# A nanobody against a DUF1579 domain

A glutamate juts from a loop at the edge of this site, beside a patch of greasy side chains and a second, proline-rich loop. The target is a DUF1579 domain-containing protein from a Gemmatimonadota bacterium, and the binder is a nanobody. All structures and binding effects here are computed, and none has been tested experimentally.

Target: MAQDHGAMPDVSGEWEMSVEGGFGMLELTVDGYNISGFITLGDHGRLAVHSAKFDGHELYFEMSMEEVTLVFRGRVNGDEYVGEISGPHEMPNMVFTAKRTSR

Starting nanobody: QVQLQESGGGLVQAGGSLRLSCAASGYSISTLHMGWYRQAPGKEREFVAAIIGGDRIKYADSVKGRFTISRDNAKNTVYLQMNSLKPEDTAVYYCAAIPFSDLVTLYWGQGTQVTVSS

Numbering is sequential along each chain and follows no antibody scheme. Target residues are called so, and all others are the binder's. Each variant is built on and compared with the working design, initially the starting nanobody.

## The CDR loops

L103 in CDR3 rests on target V19, L41 and M94, while G35 in CDR1 has no steady contact. Is binding better after G35D+L103F, or not?

It is predicted to be worse, and no reliable pose emerges. A buried charge at 35 or an oversized ring at 103 could be responsible.

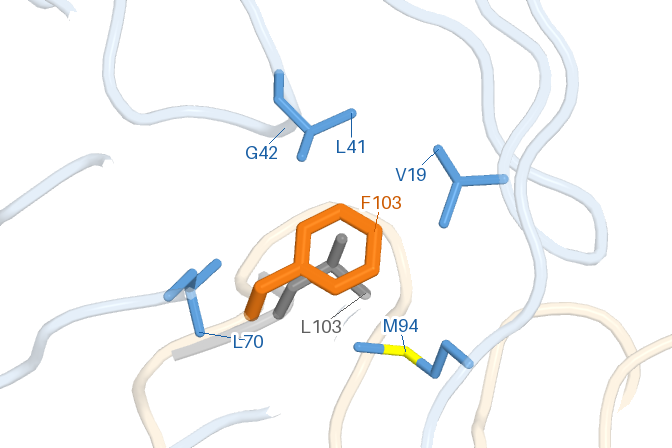
L103F near target V19, L41 and M94, with the old side chain gray, the new one orange and target residues blue. Only one of the repeated predictions is pictured each time, with dashes for its possible hydrogen bonds; the text counts only contacts that most of the models share.

D102 hydrogen-bonds to target H44, and L106 lies against target H89. What verdict would you give D102M+L106M?

Neutral; predicted binding is flat. M102 only grazes target H44, M106 shifts to target M91, and framework Y37 stops packing there. The hydrogen bond from 102 seems dispensable in this setting.

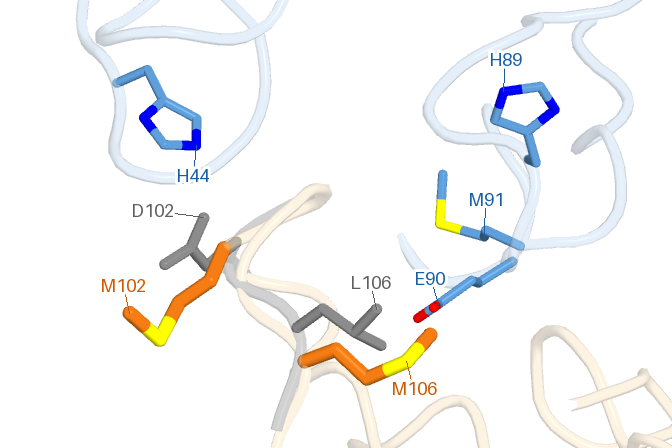
D102M+L106M with target H44, H89 and M91.

I52 in CDR2 touches target E20 and P92, and F100 covers target G21. How would I52L+F100I change the interaction?

It likely wouldn't, according to the model. L52 loses target P92, and H33 its hydrogen bond to the target E20 backbone. I100 adds target G22, S101 bonds to target G42, and L103 reaches target L70, so gains may offset losses.

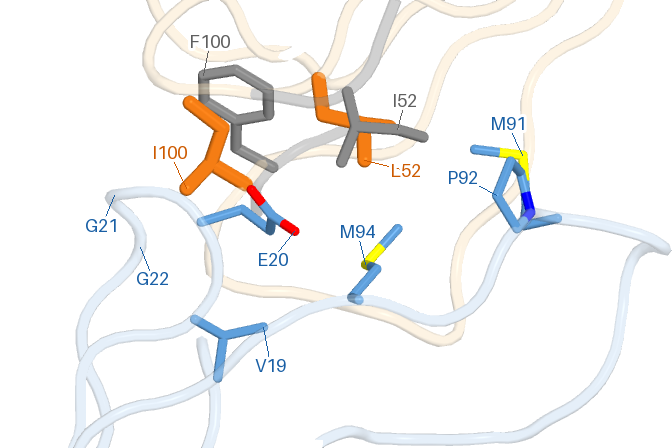
I52L+F100I with target E20, G21, G22 and P92.

G53 brushes target E20, close to where F100 meets target G21. Is G53W+F100L an upgrade or a downgrade?

A predicted downgrade, with no convincing placement on the target. Tryptophan may overcrowd a spot that held no side chain, though its effect cannot be separated from the leucine's.

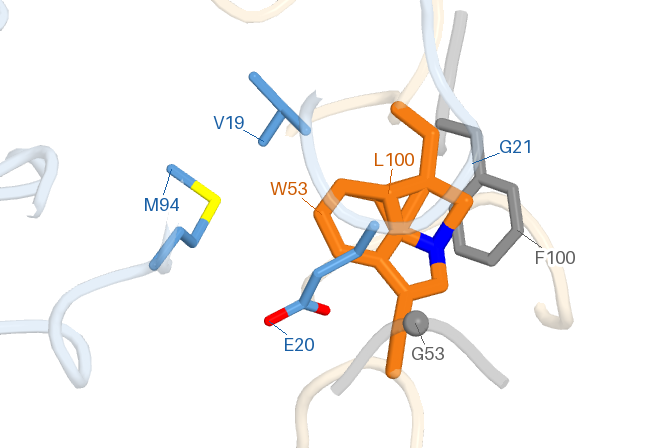
G53W+F100L with target V19, E20 and G21.

## The rim and the hydrophobic patch

R56 forms a salt bridge with target E20 and a hydrogen bond to the target N93 backbone, while D102 bonds to target H44. Is binding lower or higher after R56Y+D102L?

Lower, the model suggests, and the pose is uncertain. Since methionine is tolerated at 102, the likelier cause is losing the positive charge opposite the glutamate.

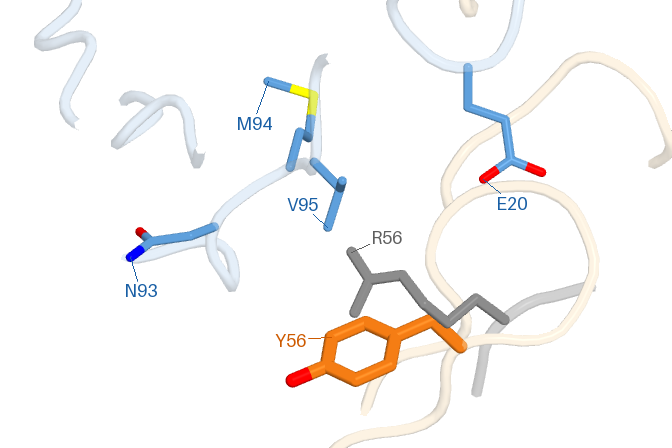
R56Y with target E20 and N93.

I98 sits against target M91, and L106 against target H89. Where does I98Y+L106H stand relative to the working design?

Behind it in predicted binding, without a dependable pose. Both changes replace aliphatic side chains with more polar rings, which may fit poorly beside the methionine.

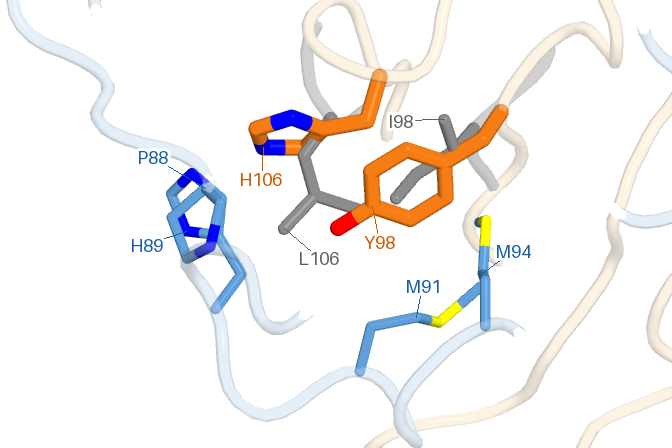
I98Y+L106H with target H89, M91 and M94.

G35 lacks a steady partner, whereas L103 lies on target V19, L41 and M94. Is binding better after G35M+L103G, or not?

Not better; it is predicted to be about unchanged. G103 loses the leucine's contacts, and Y37, A50 and V104 each shed some packing. M35 skims target P92 and I52 gains target M94. Either these compensate, or L103 contributes less than its contacts suggest.

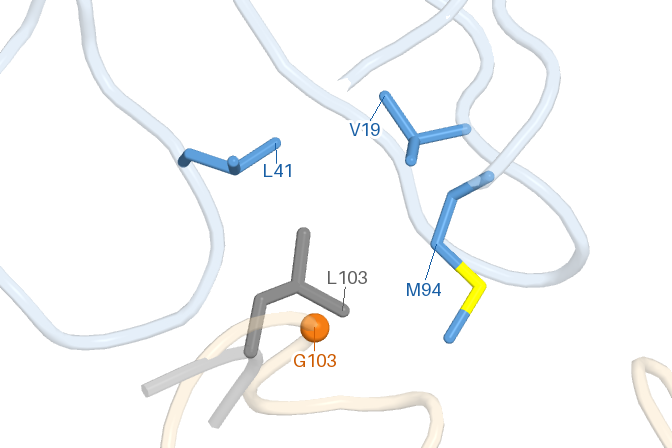
L103G with target V19, L41 and M94.

A50 nestles against target P92, and G53 lightly touches target E20. What verdict would you give A50L+G53I?

Unfavourable; predicted binding goes down and the complex has no trustworthy pose. Both changes enlarge tiny residues, and both variants that enlarge G53 lose ground, suggesting limited room in CDR2.

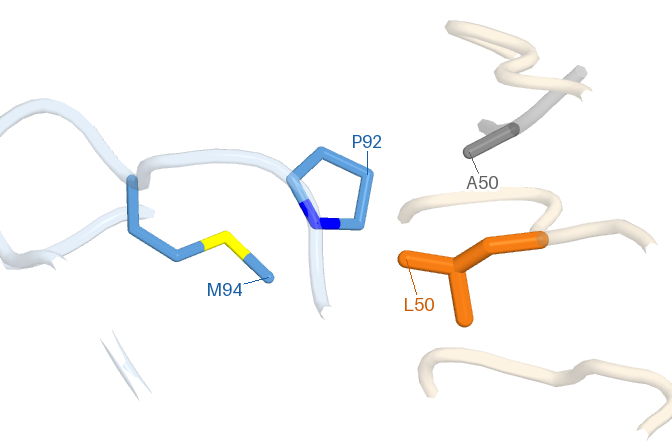
A50L with target P92 and M94.

F100 contacts target G21, and S101 makes a backbone hydrogen bond with target D43. How would F100I+S101T change the interaction?

The model expects little difference. I100 stays on target G21, T101 bonds to the target G42 backbone instead, and H33 loses its bond to target E20. Backbone bonds need no particular side chain, which may explain the tolerance at 101.

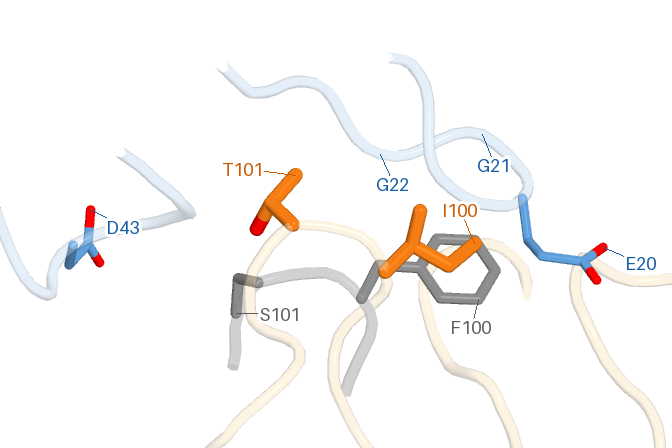
F100I+S101T with target G21, G22 and D43.

## The target's proline-rich loop

I98 meets this loop at target M91, and L106 at target H89. Is I98L+L106W an upgrade or a downgrade?

A large predicted upgrade, and it becomes the working design. W106 spans target P88, H89 and M91, while L98 only skims target M91 and M94. Framework Y37 and W108 now pack on target H89 and S101 bonds to target G42, although H33, Y37 and A50 give up some contacts. Tryptophan's broad face plausibly suits proline and histidine rings, but the leucine may share the credit.

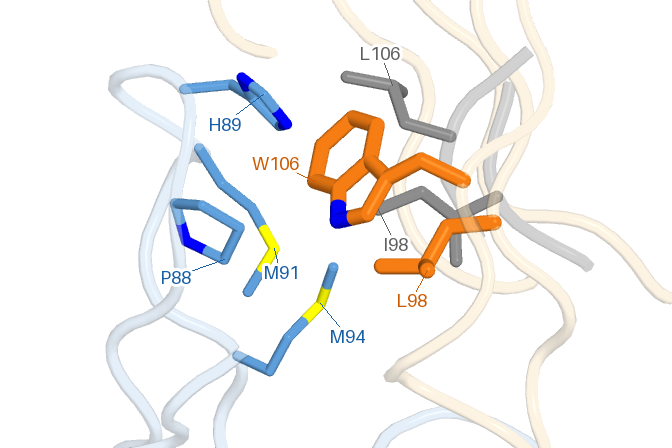
I98L+L106W with target P88, H89, M91 and M94.

I52 now touches target E20, P92 and M94, and W106 covers target P88, H89 and M91. Is binding lower or higher after I52L+W106F?

Lower, by prediction. F106 keeps the same partners and H33 gains target M91, but L52 retains only target E20. Because I52L is tolerated earlier, the smaller ring is a suspect, though the packing lost at 52 may also count.

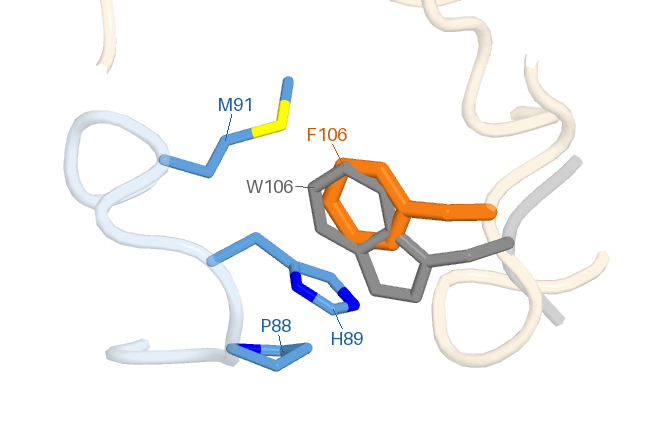
W106F with target P88, H89 and M91.

## Around target H44 and P92

F100 rests on target G21, and V104 on target M65 and V68. Where does F100L+V104I stand relative to the working design?

Ahead in predicted binding, so both changes are kept. L100 stays on target G21, and I104 contacts target H44, M63 and V68. S101 gains a hydrogen bond to the target F23 backbone, and T105 one to target H44. The extra carbon at 104 probably fills the patch better. F100L's presence here also points to G53W as the trouble in its earlier pairing.

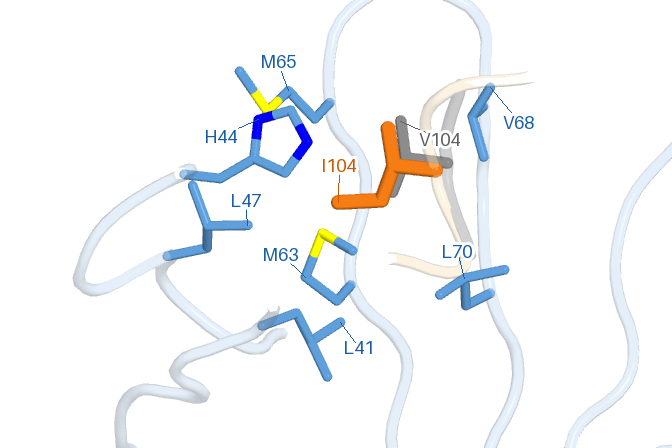
V104I with target H44, M63, M65 and V68.

A50 now just grazes target P92, while R56 still holds target E20 and N93. Is binding better after A50F+R56D, or not?

It is predicted to be worse. F50 does pack on target P92, but D56 has no steady contact. Replacing a salt bridge with a like charge is the probable cost, although crowding at 50 remains possible.

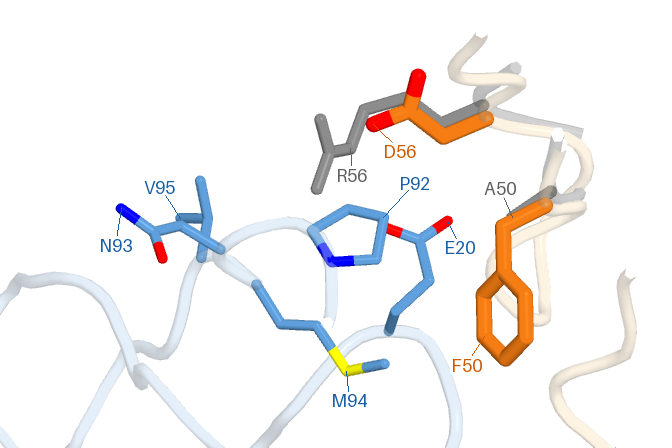
A50F+R56D with target E20, P92 and N93.

D102 bonds to target H44, and L103 now sits lightly against target V19, V68, L70 and I85. What verdict would you give D102N+L103I?

Very unfavourable; predicted binding falls sharply. N102 keeps the hydrogen bond, and I103 packs on target V19, L41, L70, I85 and M94. However, S101 loses target F23, I52 loses target M94, and W106 loses target P88. Closer packing at one position may unseat its neighbours.

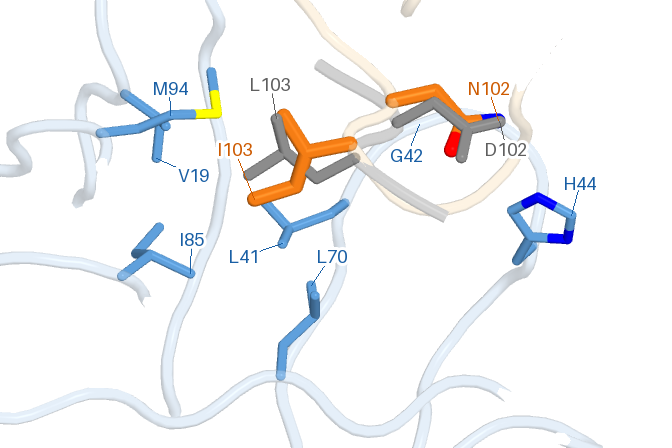
D102N+L103I with target V19, L41, H44, L70 and I85.

L103 has that same light hold, and T105 hydrogen-bonds to target H44. How would L103I+T105I change the interaction?

It would weaken it greatly, the model predicts. I103 packs on target L41, L70 and M94, I105 touches target H44 without a hydrogen bond, and S101 again loses target F23. L103I is common to both steep drops, though never tried alone. Since even glycine is tolerated earlier, isoleucine's branch next to the backbone may distort CDR3.

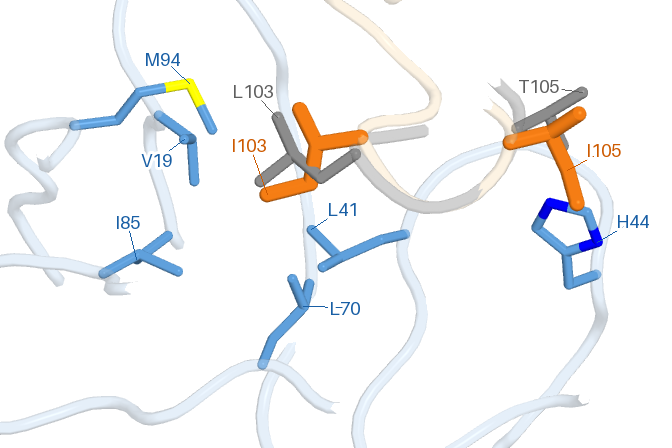
L103I+T105I with target L41, H44, L70 and M94.

G54 has no steady contact, and K58 lies along target P92. Is G54P+K58E an upgrade or a downgrade?

A predicted upgrade, and both changes join the working design. P54 brushes target E20, and E58 still lies on target P92, so the contacts explain little. Proline may stiffen the CDR2 turn, or the charge reversal may help.

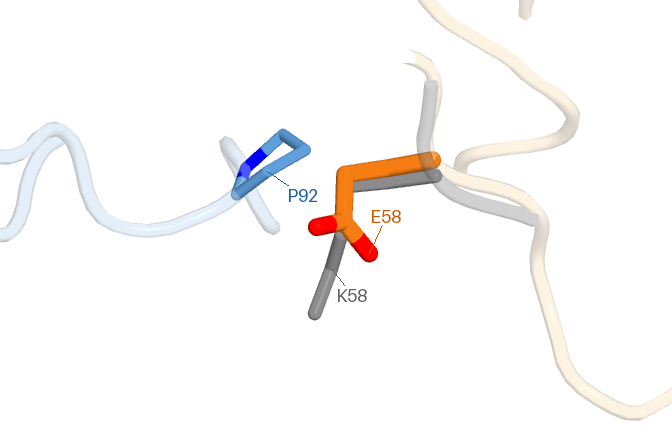
K58E with target P92.

L98 skims target M91 and M94, and D102 bonds to target H44. Is binding lower or higher after L98I+D102Y?

Predicted binding is lower. I98 keeps the same light contacts, while Y102 trades the hydrogen bond for packing on target L41 and H44. I104 loses both of those partners and L103 loses target V19, though each gains target L70 and H33 gains target E20. The tyrosine may be displacing its neighbours.

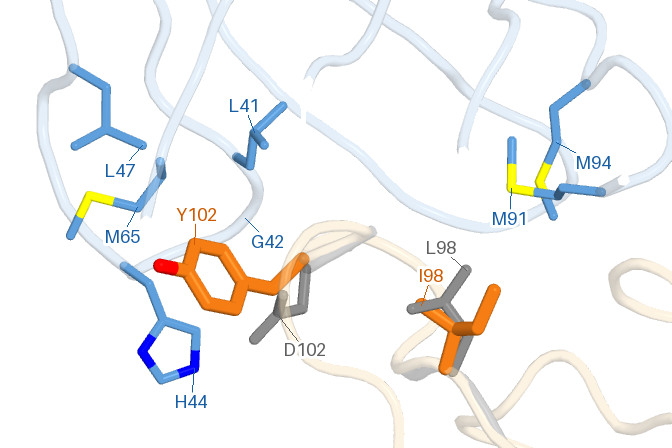
L98I+D102Y with target L41, H44, M91 and M94.

## What this target wants from a binder

The best design carries G54P+K58E+I98L+F100L+V104I+L106W. It has a confidently modelled interface and is predicted to bind far better than the start.

Final nanobody: QVQLQESGGGLVQAGGSLRLSCAASGYSISTLHMGWYRQAPGKEREFVAAIIGPDRIEYADSVKGRFTISRDNAKNTVYLQMNSLKPEDTAVYYCAALPLSDLITWYWGQGTQVTVSS

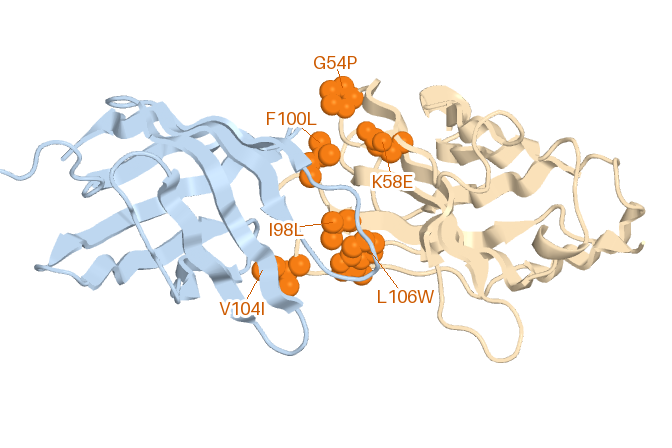
The whole final complex, with the target pale blue, the binder pale orange and side chains that differ from the start as orange spheres.

The predictions favor a broad aromatic, tryptophan, at 106 against target P88, H89 and M91, supported by Y37 and W108 and accompanied by L98. On the hydrophobic patch they favor isoleucine at 104 and leucine at 103, with a medium-sized nonpolar residue at 100 over target G21. Small polar residues suit the rim: S101 reaches the target backbone, while D102 and T105 bond to target H44.

In CDR2, the predictions favor R56 opposite target E20, I52 against target P92 and M94, and P54 together with E58.

They argue against isoleucine at 103, bulk at 50 or 53, tyrosine at 102, a smaller ring at 106, and removing the positive charge at 56. Every change is tried in a pair, so these single-position preferences remain inferences.